# Fitting an antibody to a charged site on an archaeal MarR-type protein

Charged side chains are comfortable in water, so a binder that covers them must supply new partners. This is the problem posed by a site on an archaeal HTH MarR-type domain-containing protein, where acidic and basic residues surround a few hydrophobic ones. Nothing here is measured in a lab: both the structures and the outcomes come from computer prediction.

Target: MIKVITFSCKRISKGDLIKCAFALNKTEYNLLIFLLENDKKYTASQISELMRLDRTTIQKAVKDLVGKGLVVRLQRNIRGGGYTFLYAINGKEDIKGKIKRVIHTWCKGVEEAISDL

Starting antibody Fv: VH: DVQLQESGPSLVKPSQTLSLTCSVTGDSKAINRISWIRKFPGNRLEYMGYVDQYGLTFYNPSLKSRISITRDTSKNQYYLDLNSVTTEDTATYYCANLGLEYWGQGTLVTVSA VL: DIVLTQSPATLSVTPGNSVSLSCRASQSIKFHLHWYQQKSHESPRLLIKFADTLASGIPSRFSGSGSGTDFTLSINSVETEDFGMYFCQQSYSDPPTFGGGTKLEIK

Folding the sequences together gives this model.
Amino acid sequence: MIKVITFSCKRISKGDLIKCAFALNKTEYNLLIFLLENDKKYTASQISELMRLDRTTIQKAVKDLVGKGLVVRLQRNIRGGGYTFLYAINGKEDIKGKIKRVIHTWCKGVEEAISDL
Amino acid sequence: DVQLQESGPSLVKPSQTLSLTCSVTGDSKAINRISWIRKFPGNRLEYMGYVDQYGLTFYNPSLKSRISITRDTSKNQYYLDLNSVTTEDTATYYCANLGLEYWGQGTLVTVSA
Amino acid sequence: DIVLTQSPATLSVTPGNSVSLSCRASQSIKFHLHWYQQKSHESPRLLIKFADTLASGIPSRFSGSGSGTDFTLSINSVETEDFGMYFCQQSYSDPPTFGGGTKLEIK
């Protein structure tokens, strides 16, 4: 299985592909991978503890991932009133579909660009 | 709010192609993917496949050689073609959004000589 | 394909009583299990998403629990409008698959 795409001037890892496909920074990418590998529901505090990053950093990263449709935010009511939010991966097949769409769009853009040559 | 509605013939002869349309009205920007699902007599549901807003498809392997799902973005319409049908393809056909939150009302298609 | 087995096939209940419906997966699907209600001549209606999260607009008498392979839909104090078919569906692995359903009927 080939895990790297090679151009004459650059090698592109699976990680680089994912980060580029969704415009993720390092923290967001690591958070996405954490959730993919640990397919469970987590609070922001739990993620903060497990990844050893402060809560504000995690909250910013999950907000961006939710906005990009990669993570779902699920409300859970708590005893005594109030609620908490849990975060989980949206679904592996959905994420794969989004990656494929980005790559397809990029390929179409390249084809259009070279047609002007 | 989004509304989905299936349309097409209610009777198709064996060996013909079953062709259905899913029309999307309301906030169509909220629709990233249209799935087709069918319900057989006896209440068995089968996920058939999807097409997304960019034309990327997924087909259930059980149908892969017979199924085609396409779209017309200018009309907000999505199409199901199922080739070479038999009486076993008699079912109620639904379209639904990503996540299967919004469903059309369904259309019964009978395959009969 | 992941097989979802629902039991019982039919459940008779007097309105006001509580019931539990079972869905068992042929392999772990973690929490990627969803529940639908379908009444006669209607389309499926999403009740519970991701094992235990109530969908928008669904009464709180509905709840979901379970993970891995064993999942339960609970209806506290069944109302007359709750009779109909109930289906579970997994989104863990392609193709998505549905259970065979449980018919909830008046006793």
């Amino acid at each position: 299985m080939i895990k790297v795409i090679t151009f004459s001037c650059k090698r592109i890892s699976k990680g680089d592909l994912i980060k580029c496909a969704f415009a993720l920074n390092k923290t967001e990418y690591n958070l996405l991978i954490f959730l993919l590998e640990n397919d469970k529901k987590y609070t922001a505090s739990q993620i903060s503890e497990l990844m050893r990053l402060d809560r504000t950093t995690i909250q910013k990263a999950v907000k961006d991932l939710v906005g990009k449709g990669l993570v779902v935010r699920l409300q859970r009511n708590i005893r005594g009133g109030g609620y908490t939010f849990l975060y989980a991966i949206n679904g592996k097949e959905d994420i794969k579909g989004k990656i494929k769409r980005v790559i397809h769009t990029w390929c179409k853009g390249v084809e259009e660009a070279i047609s002007d040559l | 709010d989004v509304q989905l509605q299936e349309s097409g013939p209610s009777l198709v002869k064996p060996s013909q192609t079953l062709s259905l349309t899913c029309s999307v009205t309301g906030d169509s920007k909220a629709i990233n993917r249209i799935s087709w699902i069918r319900k057989f007599p006896g209440n068995r549901l089968e996920y058939m496949g999807y097409v997304d807003q960019y034309g990327l498809t997924f087909y259930n392997p059980s149908l892969k050689s017979r199924i085609s799902i396409t779209r017309d973005t200018s009309k907000n319409q999505y199409y199901l073609d199922l080739n070479s049908v038999t009486t076993e393809d008699t079912a109620t056909y639904y379209c639904a959004n990503l996540g299967l939150e919004y469903w059309g009302q369904g259309t019964l298609v009978t395959v009969s000589a | 394909d992941i097989v979802l087995t629902q039991s019982p096939a039919t459940l008779s209940v007097t309105p006001g009583n509580s019931v539990s419906l079972s869905c068992r997966a042929s392999q772990s699907i973690k929490f990627h299990l969803h529940w639908y209600q379908q009444k006669s001549h209607e389309s499926p209606r999403l009740l519970i998403k991701f094992a235990d999260t109530l969908a928008s607009g669904i009464p709180s008498r509905f709840s979901g629990s379970g993970s891995g392979t064993d999942f339960t839909l609970s209806i506290n104090s069944v109302e007359t409008e709750d009779f109909g078919m109930y289906f579970c569906q997994q989104s863990y692995s392609d193709p998505p698959t549905f259970g065979g359903g449980t018919k909830l009927e008046i006793k």

Antibody residues carry HC (heavy chain) or LC (light chain), and all others belong to the target. Numbering is sequential along each chain.

## Trial 1: HC Y54E / LC T53R

Problem: HC Tyr54 rests against Arg101, and LC Thr53 against Leu74. What happens when both become charged?

Solution: The pair scores far below the starting design, with no reliable pose. Arginine may suit the hydrophobic Leu74 poorly, and glutamate gives up a ring's packing, but their effects cannot be separated.

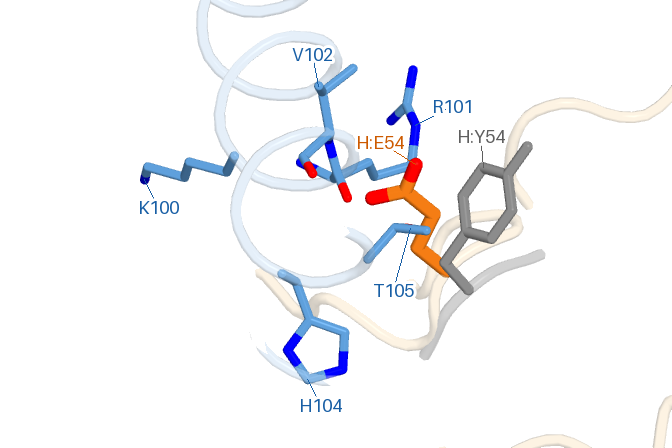
HC Y54E overlaid on the earlier pose near Arg101 and His104, with the old side chain gray, the new one orange and the target blue. Throughout, dashed lines are the polar contacts of just the one model drawn; only those that persist from model to model count as bonds in the text.

## Trial 2: LC F31R/D52A

Problem: LC Phe31, in CDR-L1, packs against Asp39, Lys40, Lys41 and Ala88, while LC Asp52 forms salt bridges with Lys41 and Arg76. How do arginine and alanine compare?

Solution: Predicted affinity falls steeply, and the binding mode becomes uncertain. Adding a positive charge and removing a negative one probably clashes with this basic patch.

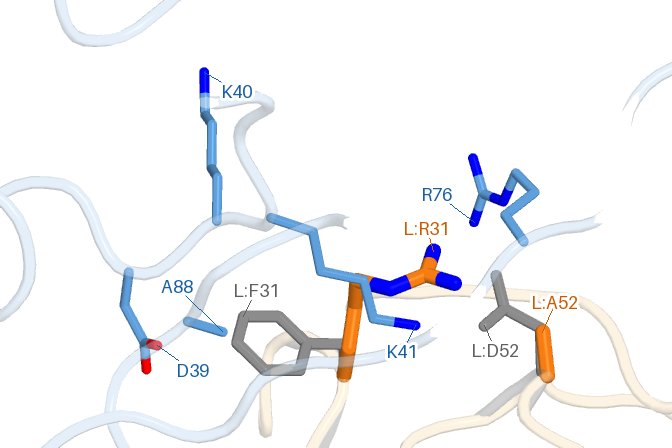
LC F31R/D52A overlaid on the earlier pose near Lys40, Lys41 and Arg76.

## Trial 3: LC K30R/F31W

Problem: LC Lys30 touches Asp39, next to LC Phe31 on the same target loop. What does enlarging both side chains do?

Solution: The change is predicted to be strongly deleterious, and no convincing complex emerges. Charge and aromatic character are preserved, so size or shape may be responsible.

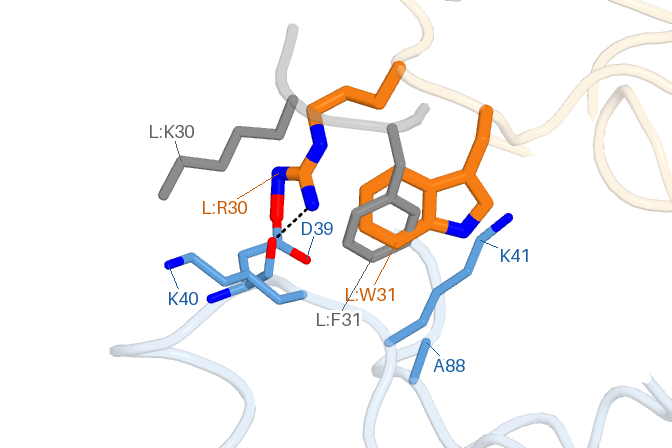
LC K30R/F31W beside Asp39, Lys40, Lys41 and Ala88.

## Trial 4: HC D52M / LC F31D

Problem: HC Asp52 makes a salt bridge with Arg101, and LC Phe31 lies against Lys40 and Lys41. Can one acid be traded for another?

Solution: This variant underperforms badly in silico, without a dependable pose. Methionine cannot form the bridge, and aspartate may both miss the ring's packing and repel Asp39.

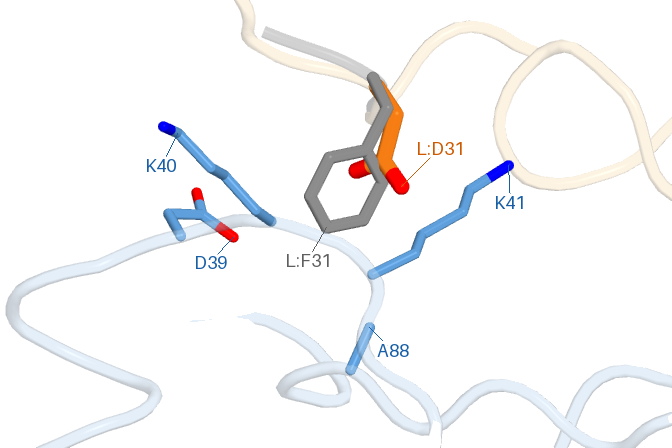
LC F31D overlaid on the earlier pose near Asp39, Lys40 and Lys41.

## Trial 5: LC F31L/H32Y

Problem: LC Phe31 spans Asp39 to Lys41 and reaches Ala88, while LC His32 hydrogen-bonds to Asp39. How do leucine and tyrosine fare?

Solution: The pair scores below the start. LC Tyr32 keeps the hydrogen bond and adds packing on Ile89, Asn90 and Gly91, but LC Leu31 loses Ala88. The missing ring may outweigh those gains.

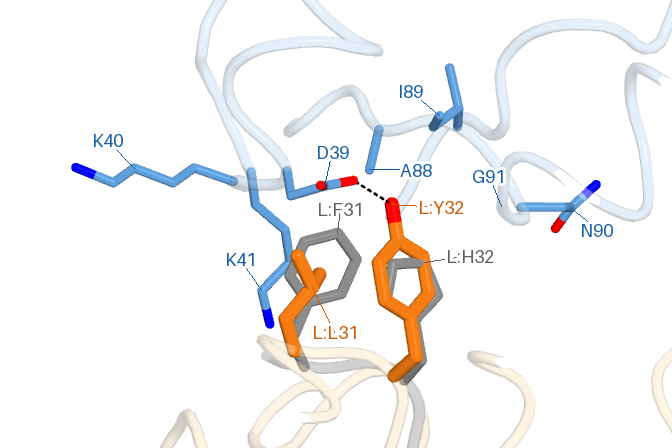
LC F31L/H32Y beside Asp39, Ala88, Ile89 and Gly91.

## Trial 6: HC D52Q / LC F31W

Problem: HC Asp52 pairs with Arg101, and LC Phe31 covers the Asp39 loop. What follows from a neutral amide and a larger ring?

Solution: Predicted affinity drops sharply, leaving no trustworthy pose. The lost charge, the extra bulk or both could account for it.

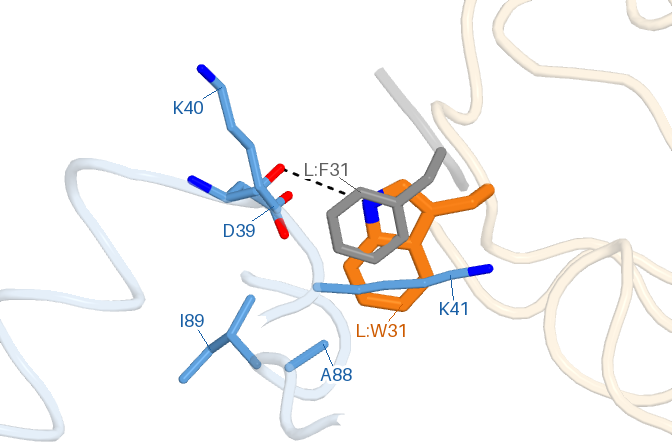
LC F31W beside Asp39, Lys41, Ala88 and Ile89.

## Trial 7: HC L98N / LC H32Y

Problem: HC Leu98, in CDR-H3, only grazes Asp94, and LC His32 bonds to Asp39. What do asparagine and tyrosine bring?

Solution: The pair is predicted to be beneficial and becomes the best design so far. LC Tyr32 retains the Asp39 bond, packs against Gly91 and hydrogen-bonds to the Ile89 backbone. HC Asn98 makes no lasting contact, so the tyrosine's longer reach is a plausible explanation, though it is not tested alone.

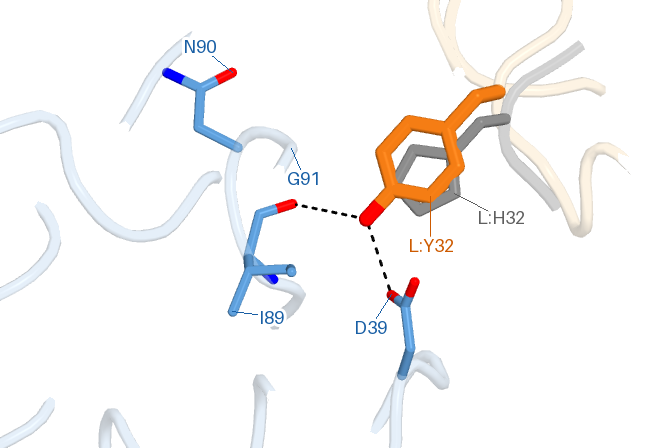
LC H32Y beside Asp39, Ile89, Asn90 and Gly91.

## Trial 8: LC Y32I/D52N

Problem: LC Tyr32 links Asp39 to Ile89, and LC Asp52 pairs with Lys41 and Arg76. Can isoleucine and asparagine stand in?

Solution: The variant scores far below the best design so far and cannot be placed with confidence. Isoleucine's side chain cannot hydrogen-bond and asparagine lacks charge, so either could contribute.

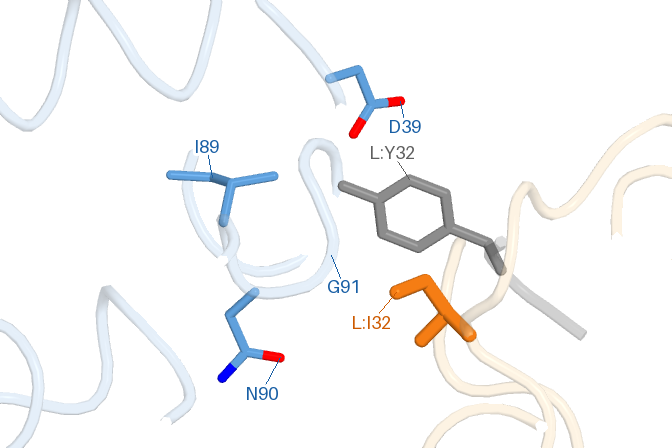
LC Y32I beside Asp39, Ile89 and Gly91.

## Trial 9: LC F31W/D52A

Problem: LC Phe31 and LC Asp52 both meet Lys41, one by packing and one by charge. What if the first grows and the second shrinks?

Solution: The result is predicted to be very harmful, with the pose unresolved. Tryptophan has now accompanied a large drop with three different partners, which suggests a poor fit.

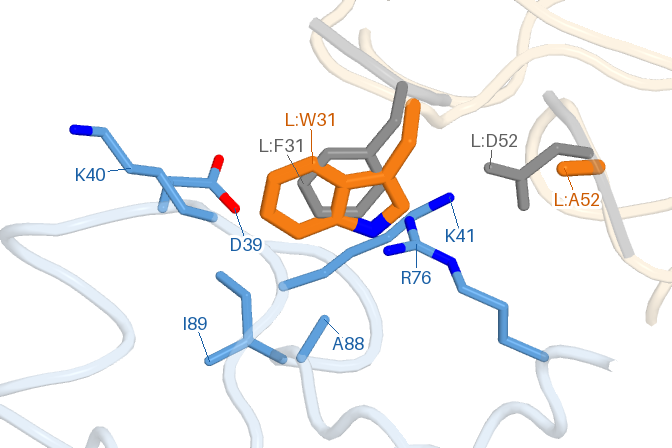
LC F31W/D52A overlaid on the earlier pose near Lys41, Arg76 and Ala88.

## Trial 10: HC Y54L / LC Y92F

Problem: HC Tyr54 packs against Arg101 and bonds through its backbone to His104, while LC Tyr92 brushes Asp39. What does replacing both tyrosines do?

Solution: The change is predicted to be neutral and is not kept. HC Leu54 has no stable contact, and LC Phe92 just skims Glu93. Neither tyrosine appears essential in this pose.

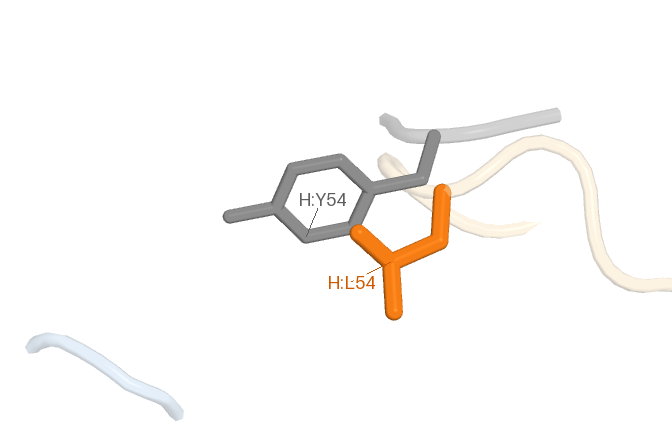
HC Y54L with the old binder overlaid on the new pose, and no target residue near enough to draw.

## Trial 11: LC D52N/Y92N

Problem: LC Asp52 bridges to Lys41 and Arg76, and LC Tyr92 lightly touches Asp39. How do two asparagines perform?

Solution: They are predicted to be harmless but bring no gain, so neither is carried forward. LC Asn52 hydrogen-bonds to Lys41, while LC Asn92 barely reaches Glu93. A neutral polar partner seems enough for Lys41, which points to LC Y32I as the likelier cause in trial 8.

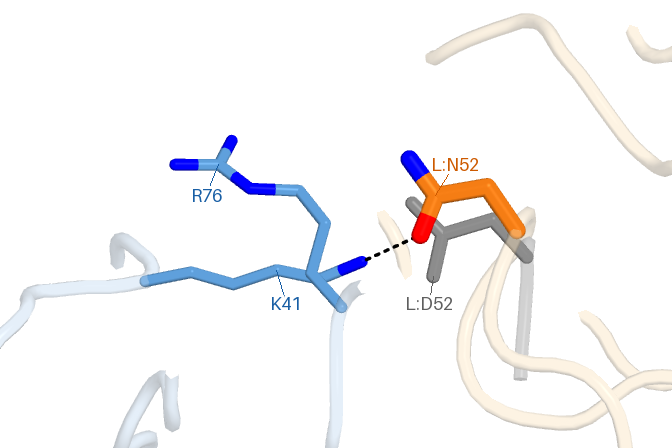
LC D52N beside Lys41 and Arg76.

## Trial 12: LC Y32N/F50M

Problem: LC Tyr32 bonds to Asp39 and Ile89. LC Phe50, in CDR-L2, packs against Leu74 and bonds to Lys41 through its backbone. Can non-aromatic side chains do these jobs?

Solution: Predicted affinity falls a long way, and no clear pose remains. Asparagine is probably too short to span both partners, and methionine lacks a ring's flat packing surface.

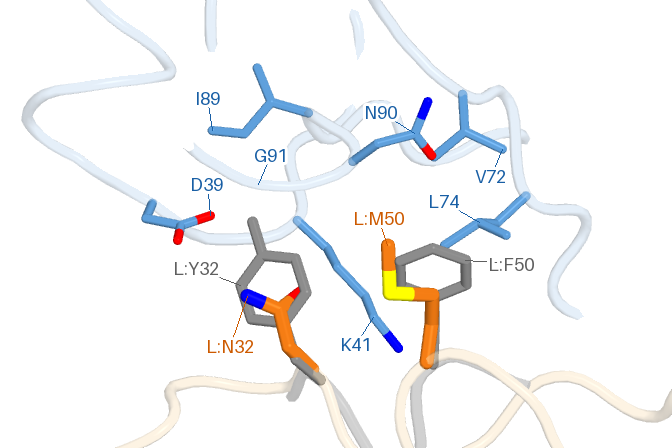
LC Y32N/F50M beside Asp39, Lys41, Leu74 and Ile89.

## Trial 13: HC R33H / LC D94R

Problem: HC Arg33 forms a salt bridge with the target's Asp94 but lies near the like-charged Arg101. LC Asp94, in CDR-L3, sits against Glu93, another acid. What does rearranging these charges do?

Solution: The pair outperforms in silico and becomes the best design so far. LC Arg94 takes over the bridge to Asp94, bonds to that residue's backbone and packs against Gly97, while its own backbone bonds to Glu93. HC His33 has no steady partner.

The pose shifts: HC Tyr50 gains Asp94 and Lys98, while HC Asp52 and HC Tyr54 leave Arg101. Relieving two repulsions while keeping a bridge probably helps, though the credit belongs to the pair.

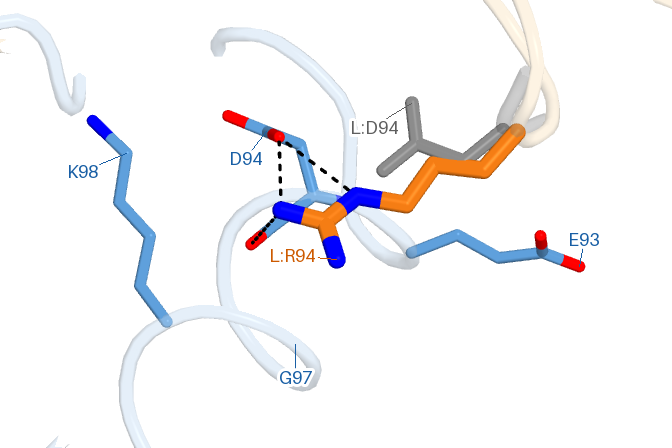
LC D94R near Glu93, Asp94, Gly97 and Lys98, with the old binder overlaid on the new pose.

## Trial 14: HC D52Q/T57Y

Problem: HC Asp52 now forms a salt bridge with Lys98, and HC Thr57 hardly touches Arg101. What do glutamine and tyrosine offer CDR-H2?

Solution: The variant scores far below the best design so far. HC Gln52 hydrogen-bonds to Lys98 and HC Tyr57 engages Arg101, but packing is lost on Lys68, Val102 and Ile89. The new contacts apparently cannot repay that loss and the missing bridge.

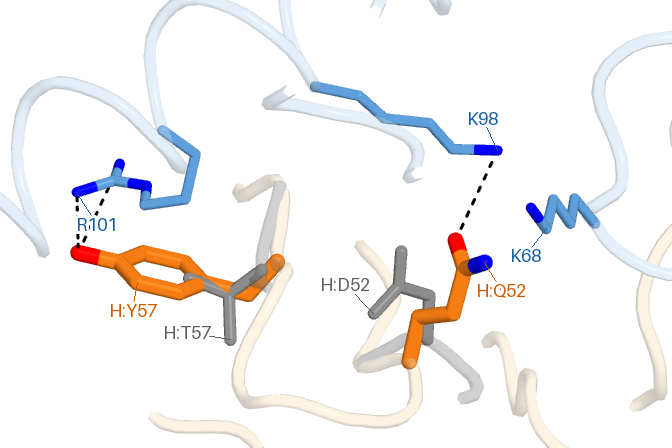
HC D52Q/T57Y beside Lys68, Lys98 and Arg101.

## Trial 15: HC N98P / LC F50P

Problem: HC Asn98 grazes Asn90, while LC Phe50 covers Val72 and Leu74 and bonds to Lys41. How do two prolines fare?

Solution: They are predicted to be highly deleterious, with no credible pose. Proline restricts the backbone and could distort either loop, and it also removes the ring from the hydrophobic patch.

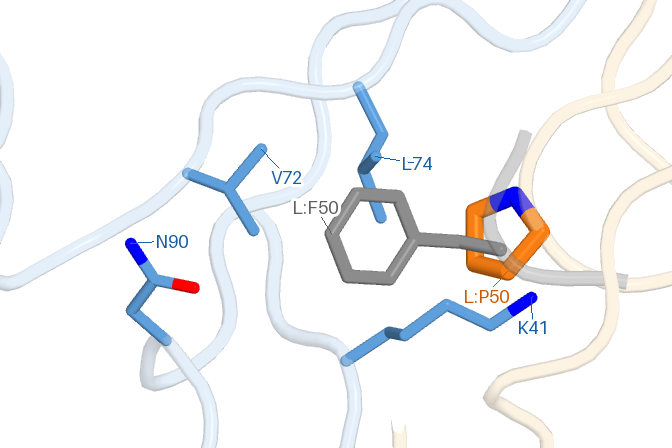
LC F50P beside Lys41, Val72, Leu74 and Asn90.

## Trial 16: LC F31Y/R94T

Problem: LC Phe31 packs along the Asp39 loop, and LC Arg94 pairs with Asp94. What happens with a hydroxyl at each position?

Solution: The pair underperforms in silico. LC Tyr31 keeps the packing and adds hydrogen bonds to Asp39 and the Lys40 backbone. LC Thr94 bonds to Glu93 but loses the salt bridge and Gly97. That loss may dominate, although burying the tyrosine's hydroxyl could also carry a cost.

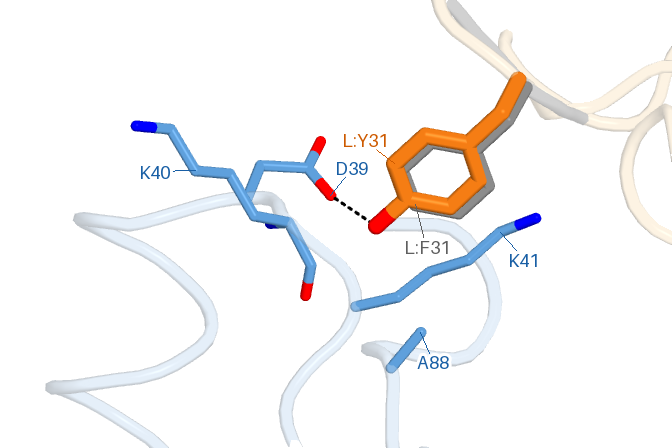
LC F31Y beside Asp39, Lys40, Lys41 and Ala88.

## Trial 17: HC Y50H/Y54Q

Problem: HC Tyr50 hydrogen-bonds to Asp94 and packs against Lys98, whereas HC Tyr54 only skims Lys68. Can smaller polar residues serve?

Solution: Predicted affinity falls markedly. HC Gln54 gains a bond to the Lys68 backbone, but HC His50 scarcely reaches Asp94, and LC Arg94 loses its bond to that residue's backbone. Histidine is probably too short to sustain this network.

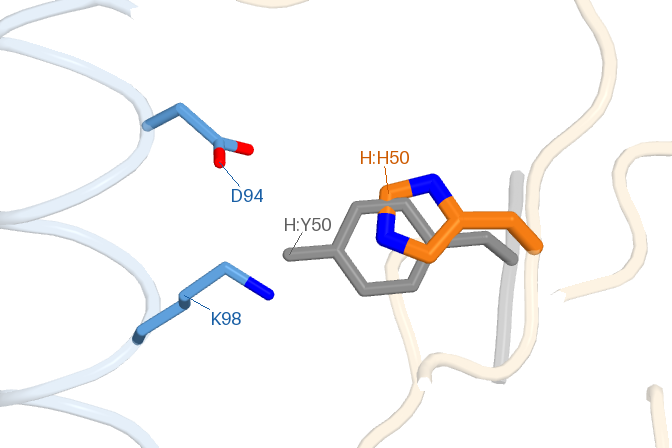
HC Y50H beside Asp94 and Lys98.

## What this target wants from a binder

The best design overall comes from trial 13 and carries HC R33H/L98N and LC H32Y/D94R. It scores far above the start, with a confidently predicted interface.

Final sequence: VH: DVQLQESGPSLVKPSQTLSLTCSVTGDSKAINHISWIRKFPGNRLEYMGYVDQYGLTFYNPSLKSRISITRDTSKNQYYLDLNSVTTEDTATYYCANNGLEYWGQGTLVTVSA VL: DIVLTQSPATLSVTPGNSVSLSCRASQSIKFYLHWYQQKSHESPRLLIKFADTLASGIPSRFSGSGSGTDFTLSINSVETEDFGMYFCQQSYSRPPTFGGGTKLEIK

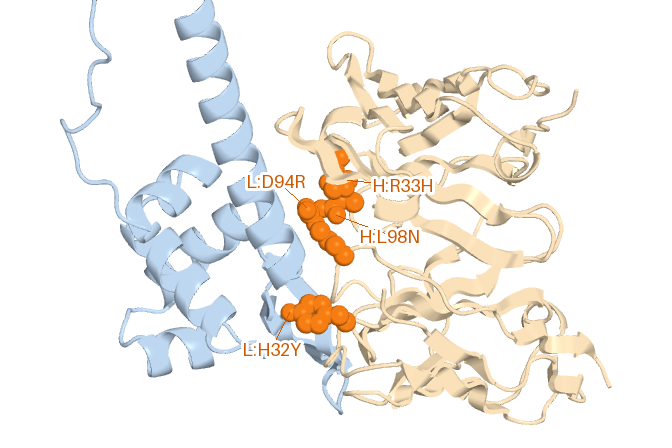
The final complex, with the target pale blue, the binder pale orange and side chains that differ from the start as orange spheres.

The predictions favor three light-chain rings: LC Phe31 against the Asp39 loop and Ala88, LC Tyr32 linking Asp39 to the Ile89 backbone, and LC Phe50 over Val72 and Leu74. Around them, they favor matched polar partners: LC Arg94 and HC Tyr50 for the target's Asp94, HC Asp52 for Lys98, and an acid or amide at LC position 52 for Lys41. HC position 54 and LC position 92 appear more tolerant, at least before the pose shifts.

The predictions discourage replacing those rings, neutralizing HC Asp52 and setting like charges together, and extra hydrogen bonds do not reliably make up for lost packing or salt bridges. Because every trial combines two replacements, these preferences for single positions remain inferences.